# A nanobody against a caecilian thioredoxin-like protein

How do you cover a surface where oily side chains sit right beside charged and polar ones? That was the problem posed by this site on a thioredoxin-like protein from Gymnophiona, the caecilians. Nothing here was measured in a laboratory: the structures and every outcome came from computation.

The target sequence was: MVVREITSEEMFHQVLMMSYGTPVIAIFKASWCGACNSIIPYFHDLSNQFNGFLFLEIDVNKVQVLFDSFGIGLYPTFILFKGGYKRSEFNGADPSRLQAEIENLNNY

The starting nanobody was: QVQLQESGGGLVQPGGSLRLSCAASGTTVSTAFMGWYRQAPGKERELVASITTSGRGYYAESVEGRFTISRDNVKNTLYLQMNSLKPEDTAMYYCRDISKDSWGQGTQVTVSS

Predicted complex (target, then binder):
Amino acid sequence: MVVREITSEEMFHQVLMMSYGTPVIAIFKASWCGACNSIIPYFHDLSNQFNGFLFLEIDVNKVQVLFDSFGIGLYPTFILFKGGYKRSEFNGADPSRLQAEIENLNNY
Amino acid sequence: QVQLQESGGGLVQPGGSLRLSCAASGTTVSTAFMGWYRQAPGKERELVASITTSGRGYYAESVEGRFTISRDNVKNTLYLQMNSLKPEDTAMYYCRDISKDSWGQGTQVTVSS
């Protein structure tokens, strides 16, 4: 499984519930966001490298309600989950930071 | 500040029922990502139920068909109805707004014969 696009609040609830402890990373993005567009290819590359992770894309224009629920106001924002709850959150299109956060959660 | 007060736990026999409550302040249960988690001895916390802003519940496979999540928006309170309880449901139960990093005290559920 590579990157999965989340198209509804219901889909996100299902995916998070079914993760069974699989680590998850979600990018909260917008199609008009240049920083988002610059890091998305790398996010996809990482999804192939860390195949034990579930990689999610969440677009504000498609699923605004999740942005409201998580209080997302900066793009891109990354949230990492394990065991069905948030383990870390950071913002900005920083490839080194993104890889480091994934490696940290992957190792514990 | 988010404050969450869980209640309604106790000791029950297998096959019994309990209704957990979570009174919330500092977050609105109807618009937040609300869920119930449990932590059995020696294990990590796990998500067992969540509720969408429209009021639909989602459940872990281990509790599907036995547990029902709901809320009362006027009281700003989240509920978990637990039926057909099994010994493996024994755990500390917590409610949480997943967008926040605080946990309540939890409420203990013990299922034993």

We numbered each chain sequentially, without an antibody scheme. In the starting model, the binder's CDR1 and CDR2 loops faced helices bearing target Glu9, His13 and Phe70, while CDR3 and the framework met the strand bearing target Tyr85 and Lys86. Every substitution was in the binder, and each design was compared with the best so far, the reference.

## The CDR2 and CDR3 loops

We began with p.Thr52Tyr, which was predicted to bind the target far more weakly. The threonine had rested against target Glu9 and His13, and the variant could not be placed reliably. Perhaps a large ring did not fit there.

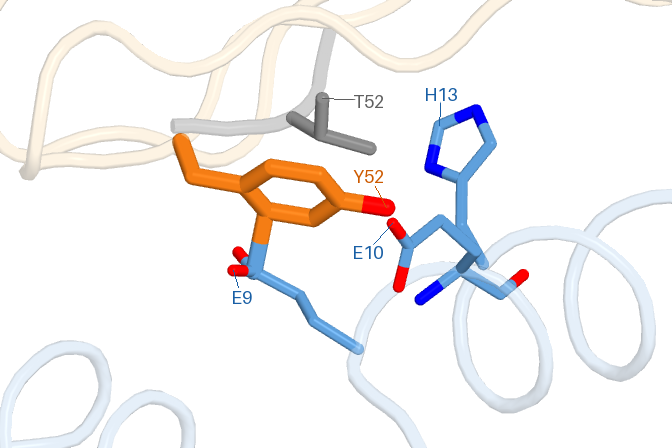
The p.Thr52Tyr substitution near target Glu9, Glu10 and His13, with the old side chain gray, the new one orange and target residues blue. The close-ups each come from a single predicted structure, whose polar contacts are dashed; the text follows the consensus of the predictions, so the two can differ.

With p.Tyr59Val/p.Ser99Ile, the modelled interaction suffered badly. Binder Tyr59 had only grazed target Met17, but Ser99 had touched target Phe70 and hydrogen-bonded to Ser69 and Lys86. Isoleucine lacks serine's hydroxyl, although with no trustworthy complex we could blame neither substitution alone.

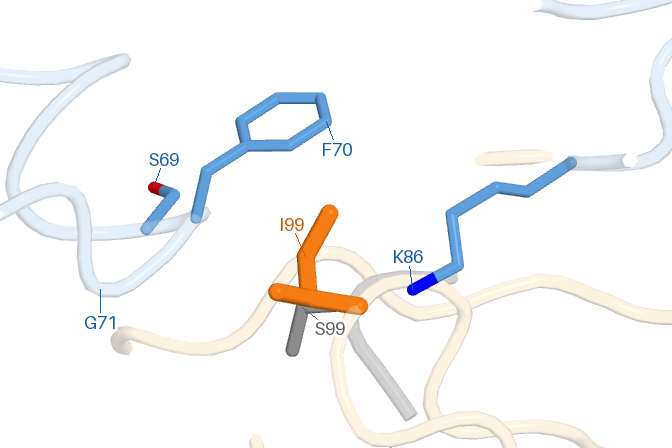
The p.Ser99Ile substitution near target Ser69, Phe70 and Lys86.

The predicted grip of p.Tyr59Ser/p.Ser99Asp loosened sharply, again without a dependable model. Aspartate cannot replace serine as a hydrogen-bond donor to the target's Ser69 backbone, though losing the ring at 59 might also have mattered.

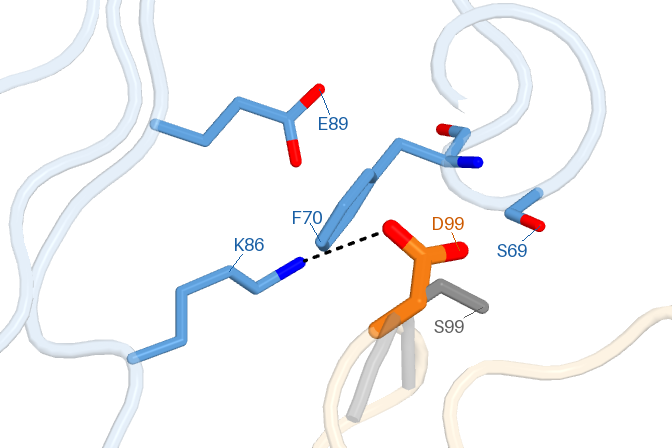
The p.Ser99Asp substitution near target Ser69, Phe70, Lys86 and Glu89.

## Along the target's first helix

All told, p.Phe33Asn/p.Tyr58Asn was expected to bind much more weakly. Binder Phe33 had nestled among target Phe12, His13, Leu16 and Phe70, whereas asparagine hydrogen-bonded to His13 and Ser69. At 58, contact with target Glu10, His13 and Gln14 shrank to His13 alone. The new bonds apparently could not repay the lost packing.

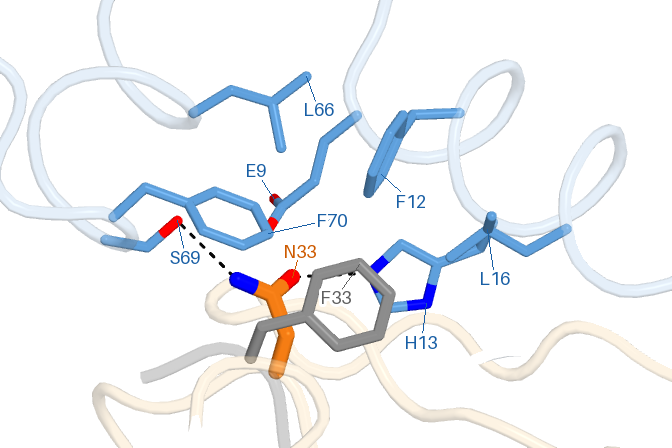
The p.Phe33Asn substitution among target Phe12, His13, Leu16, Ser69 and Phe70.

The computed interaction also suffered heavily with p.Tyr58Ala. Alanine kept target His13 but let go of Glu10 and Gln14. Although nearby binder residues picked up contacts, a lone methyl group probably covered too little of this helix.

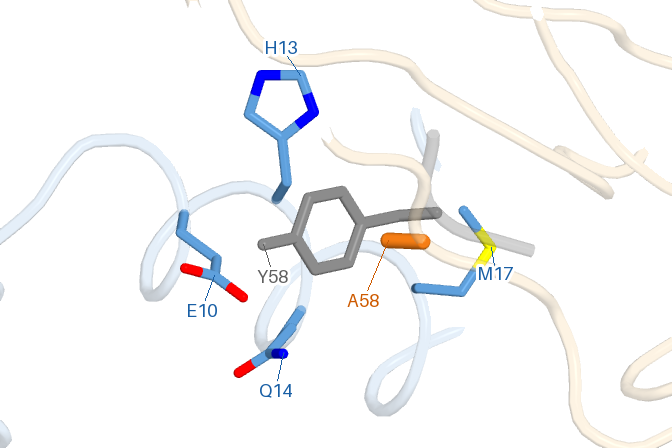
The p.Tyr58Ala substitution beside target Glu10, His13, Gln14 and Met17.

For p.Ser50Arg/p.Tyr58Trp, the modelled grip loosened greatly, and no convincing arrangement emerged. Binder Ser50 had hydrogen-bonded to target His13, which Tyr58 also touched. Enlarging both may have crowded that histidine.

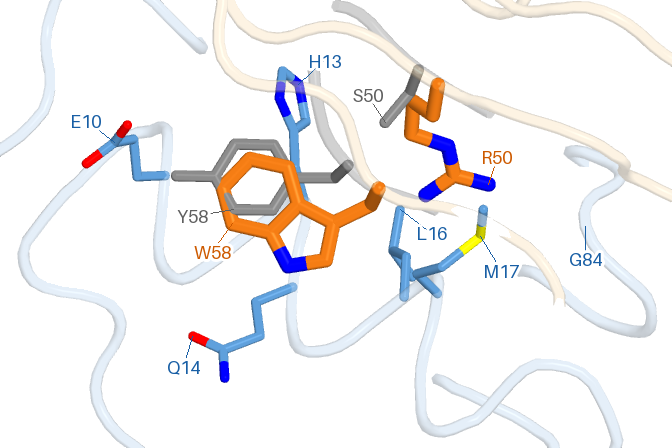
The p.Ser50Arg/p.Tyr58Trp pair near target His13, Gln14, Leu16 and Met17.

Next, p.Tyr58Met/p.Ser99Gly was predicted to bind more weakly. Methionine retained target His13 and Gln14 but not Glu10. Glycine kept the backbone bond to target Lys86 while giving up Ser69 and Phe70, and neighbouring binder Ile98 lost target Phe70 and Phe81. Thinner packing around CDR3 may have contributed.

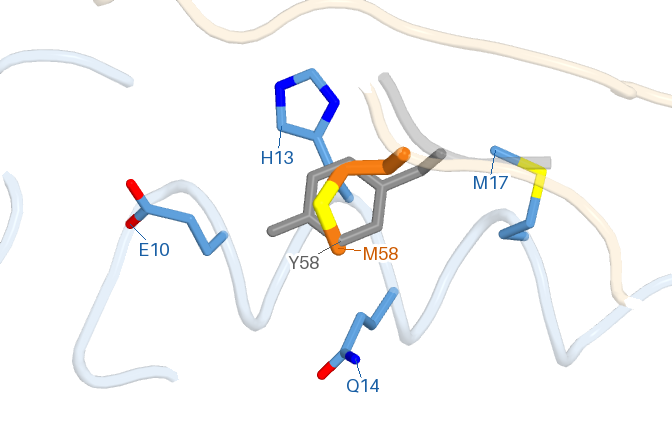
The p.Tyr58Met substitution beside target Glu10, His13, Gln14 and Met17.

The predicted interaction of p.Ser54Asn/p.Tyr59Ile suffered severely, leaving no credible complex. The original residues had merely brushed target Glu10 and Met17, respectively, so the contacts offered no explanation. The starting nanobody was still our reference.

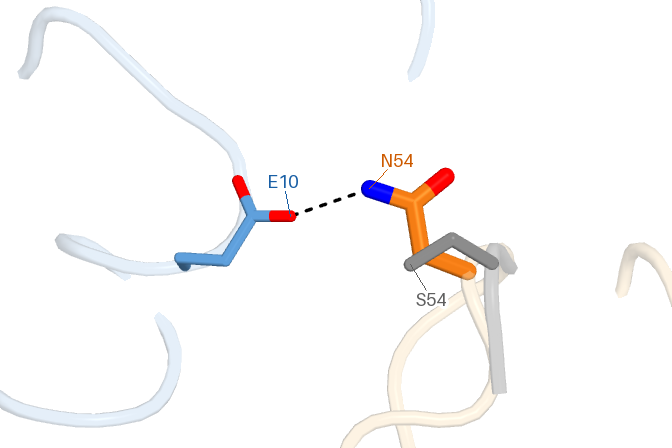
The p.Ser54Asn substitution near target Glu10.

## The Phe70 patch and its surroundings

With p.Ile51Leu/p.Ile98Ala, the predicted grip tightened, and this design became the reference. Position 51 stayed marginal, near target His13. At 98, isoleucine had touched target Phe70, Phe81 and Tyr85; alanine kept Phe70 and made a backbone hydrogen bond with Lys86. Binder Leu47 gained another with target Gly83. The smaller side chain may have let the backbones approach, but neither substitution was tested alone.

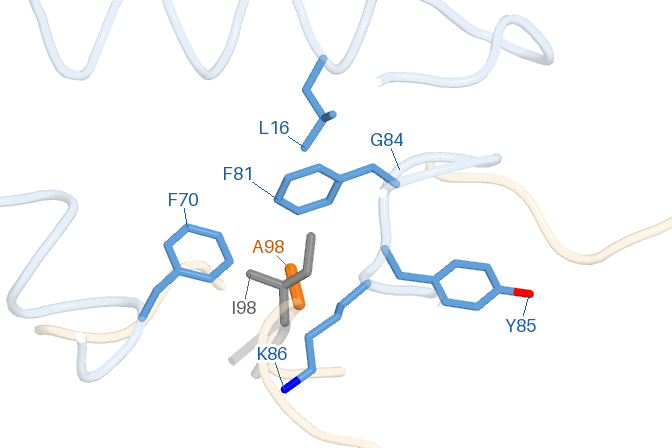
The p.Ile98Ala substitution near target Phe70, Phe81, Tyr85 and Lys86.

On that background, p.Ala32Val was expected to bind more weakly, and it was set aside. Both alanine and valine only skimmed target Ser69, so the contacts did not tell us why.

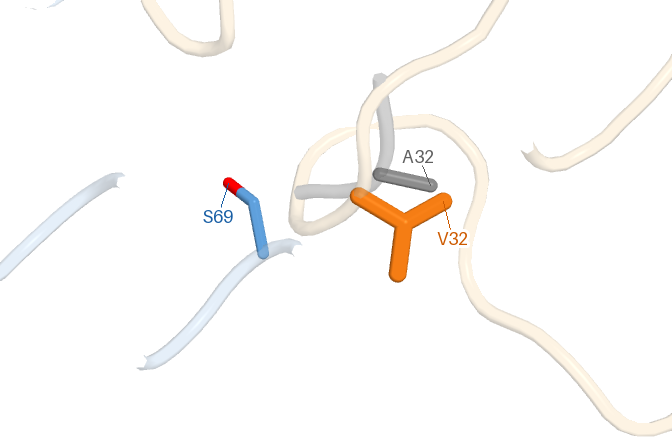
The p.Ala32Val substitution near target Ser69.

The modelled interaction of p.Thr52Leu/p.Tyr58Phe suffered greatly. Leucine added target Glu10 to the threonine's contacts, phenylalanine kept the tyrosine's partners, and binder Arg56 gained a salt bridge to Glu10. More contacts were therefore no guarantee. Possibly, removing both hydroxyls left too greasy a surface against the target's glutamates.

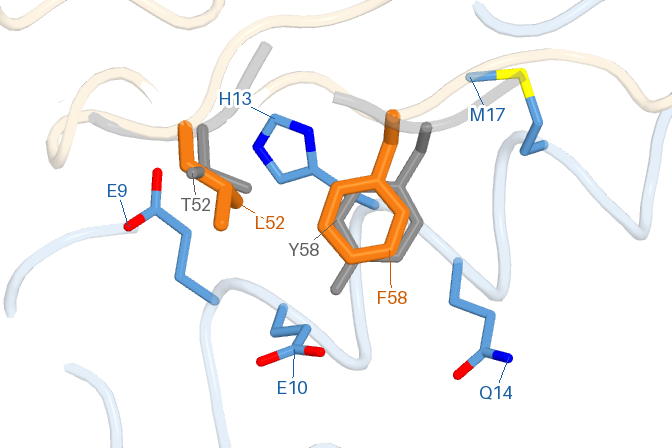
The p.Thr52Leu/p.Tyr58Phe pair beside target Glu9, Glu10, His13 and Gln14.

The computed grip of p.Thr53Lys loosened drastically, with no reliable placement. Threonine had touched target Val65 and hydrogen-bonded to Glu9 through both backbone and side chain. A lysine beside a glutamate sounds attractive, but its charge apparently could not replace that short, well-placed hydroxyl.

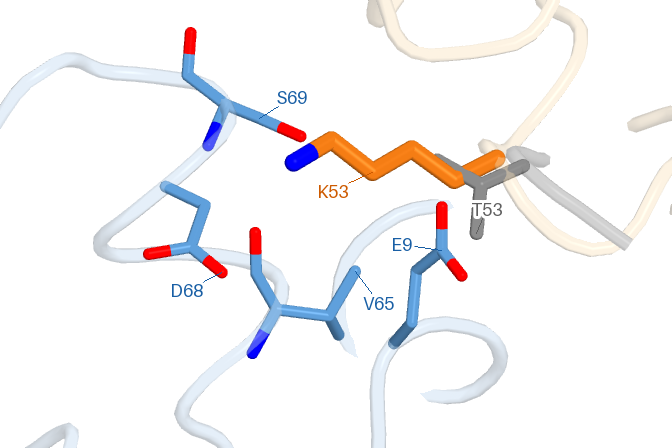
The p.Thr53Lys variant laid onto the earlier design's pose, near target Glu9, Val65, Asp68 and Ser69.

All told, p.Phe33Trp was predicted to bind more weakly. Tryptophan kept all the phenylalanine's partners and reached target Leu66 too, but binder Tyr37 stopped packing against target Gly84. The larger ring may have nudged the framework out of position.

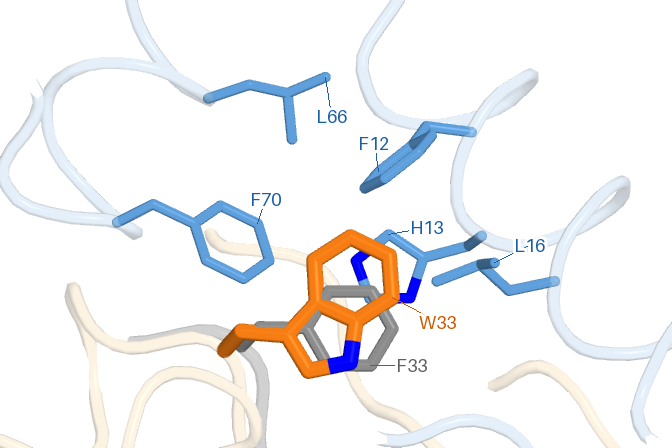
The p.Phe33Trp substitution among target Phe12, His13, Leu16, Leu66 and Phe70.

## From Met17 across to the Tyr85 strand

The predicted interaction benefited from p.Tyr58Val, which joined the reference. Valine gave up target Glu10, kept His13 and Gln14, and gained Met17. So a ring was not essential here. A compact branched side chain seemed to suit the methionine, which alanine at this position had not reached.

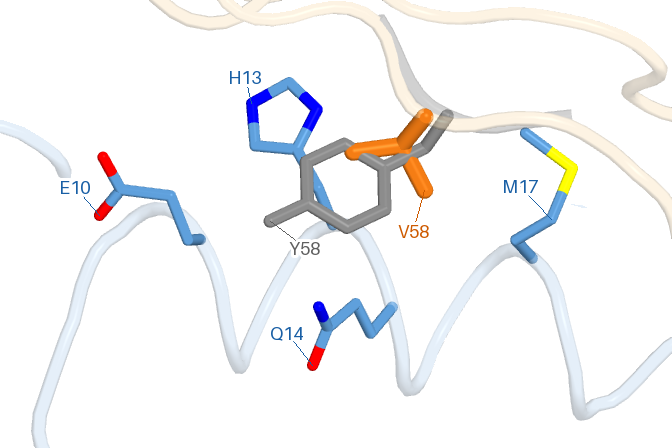
The p.Tyr58Val substitution beside target Glu10, His13, Gln14 and Met17.

With p.Ala32Val/p.Arg96His, the modelled grip tightened, and both substitutions were carried forward. Position 32 still hardly met target Ser69, while histidine largely withdrew from target Tyr85, where arginine had packed. Those contacts did not explain the gain. Valine at 32 had been unfavourable earlier, which pointed toward His96, but the background had also changed at 58.

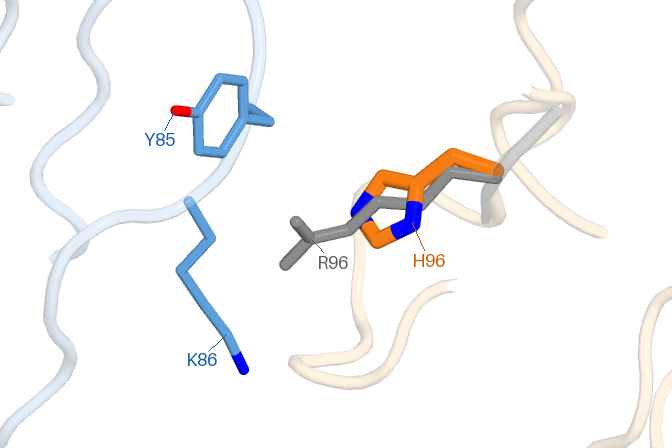
The p.Arg96His substitution near target Tyr85 and Lys86.

Against this reference, p.Phe33Leu/p.Val58Ile was expected to bind far more weakly. Isoleucine kept valine's partners, but leucine exchanged target Phe12 and Leu16 for Glu9 and Ser69. Backbone bonds from binder Thr31 to target Ser69 and from binder Ser99 to target Lys86 also vanished. An underfilled hydrophobic patch was a plausible, though not isolated, cause.

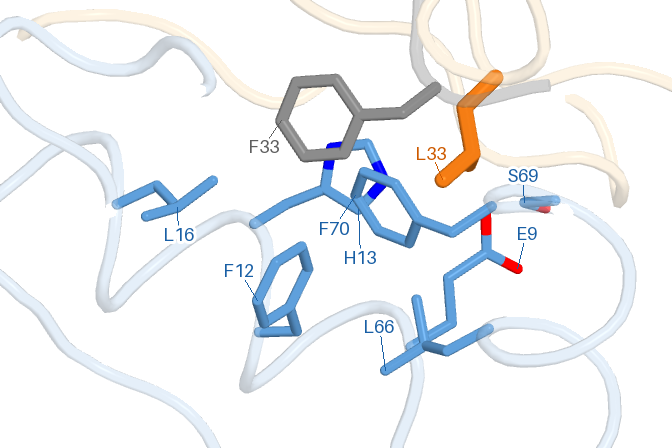
The p.Phe33Leu substitution among target Glu9, Phe12, Leu16, Ser69 and Phe70.

The computed interaction suffered badly with p.Phe33Ser alone. Serine hydrogen-bonded to target His13 and Ser69 but abandoned Phe12, Leu16 and Phe70. The damage spread, taking Leu47's bond to target Gly83 and binder Asp101's salt bridge to target Lys86. The phenyl ring evidently helped seat the whole nanobody.

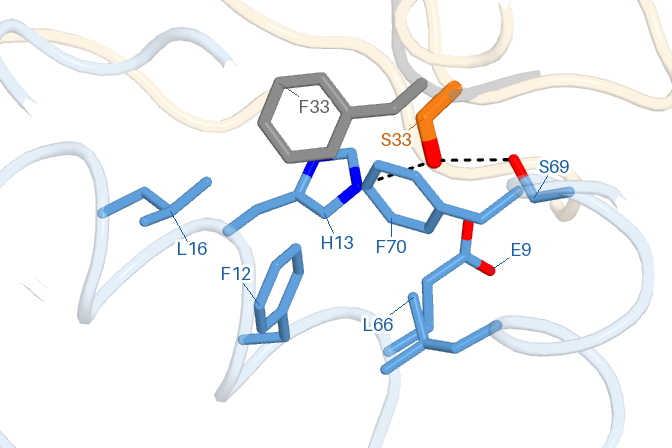
The p.Phe33Ser substitution among target Phe12, His13, Leu16, Ser69 and Phe70.

## The helical face around Glu9

The predicted grip of p.Thr53Lys/p.Ala98Ile loosened. This time lysine could be modelled in the complex, keeping target Val65 and the backbone bond to Glu9 but losing the side-chain bond. Isoleucine at 98 touched only target Phe70, as alanine had, while binder Phe33 lost that contact. Either substitution could have been responsible.

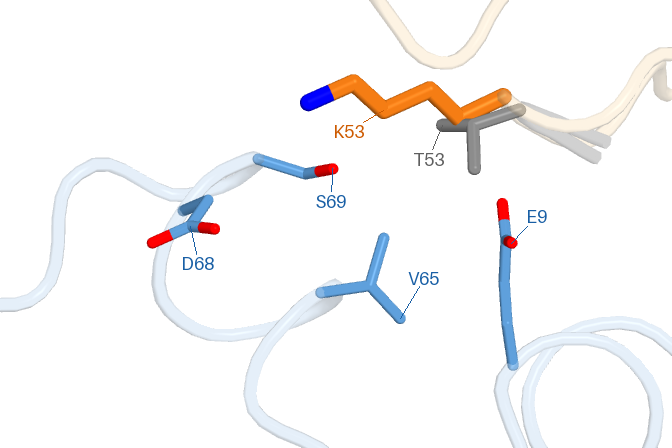
The p.Thr53Lys substitution near target Glu9, Val65, Asp68 and Ser69.

The p.Ser50Gln/p.Thr52Asp design was predicted to bind much more weakly and gave no believable complex. Glutamine may have been too long to reproduce serine's bond to target His13, and aspartate may have been repelled by target Glu9, against which threonine had rested.

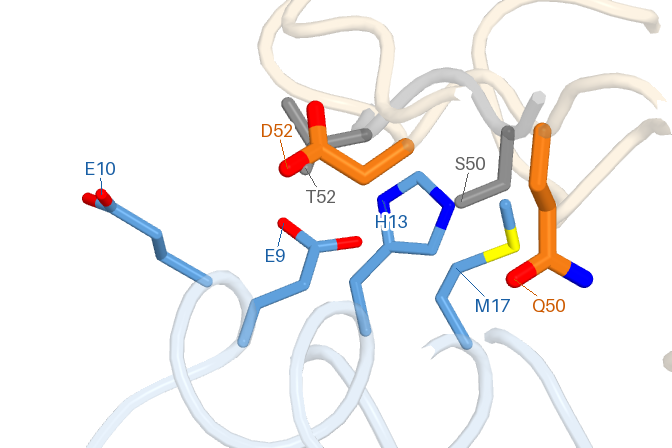
The p.Ser50Gln/p.Thr52Asp pair near target Glu9, Glu10, His13 and Met17.

## What this surface asked of a binder

The best design overall was p.Ala32Val/p.Ile51Leu/p.Tyr58Val/p.Arg96His/p.Ile98Ala. Its interface was modelled with confidence, and its predicted binding was far stronger than the starting nanobody's.

Its sequence was: QVQLQESGGGLVQPGGSLRLSCAASGTTVSTVFMGWYRQAPGKERELVASLTTSGRGVYAESVEGRFTISRDNVKNTLYLQMNSLKPEDTAMYYCHDASKDSWGQGTQVTVSS

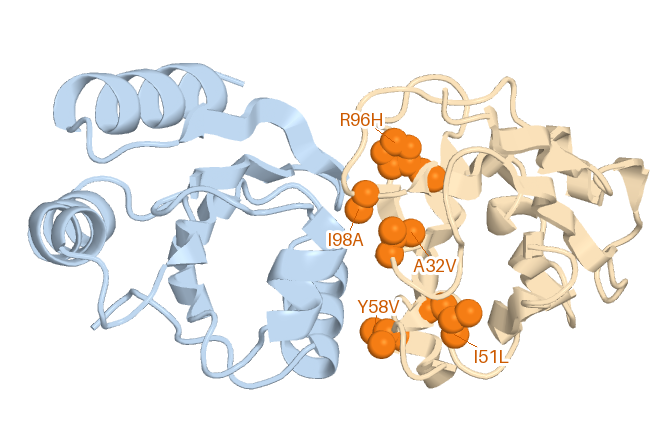
The final complex, with the target pale blue, the binder pale orange and side chains that differ from the start shown as orange spheres.

The predictions favoured phenylalanine at binder position 33, against target Phe12, His13, Leu16 and Phe70. They favoured small hydroxyl-bearing residues along the polar stretch: Ser50 and Thr52 by target His13, and Thr53 bonded to target Glu9. Valine at 58 suited target His13, Gln14 and Met17.

In CDR3, the preferred design had Ala98 and Ser99 against target Phe70, with the Ser99 backbone bonded to target Lys86. Binder Tyr37, Leu47 and Trp103 covered target Gly83 to Tyr85, and salt bridges joined binder Arg56 to target Glu10 and binder Asp101 to target Lys86, though none of those binder positions was varied. Val32, Leu51 and His96 helped, if at all, in ways the contacts did not reveal.

The predictions argued against resizing Phe33 or trading it for a hydrogen bond, cutting position 58 down to alanine, and putting bulk or charge at 50, 52 and 53. With less certainty, since those substitutions always came in pairs, they also argued for leaving Tyr59 and Ser99 alone.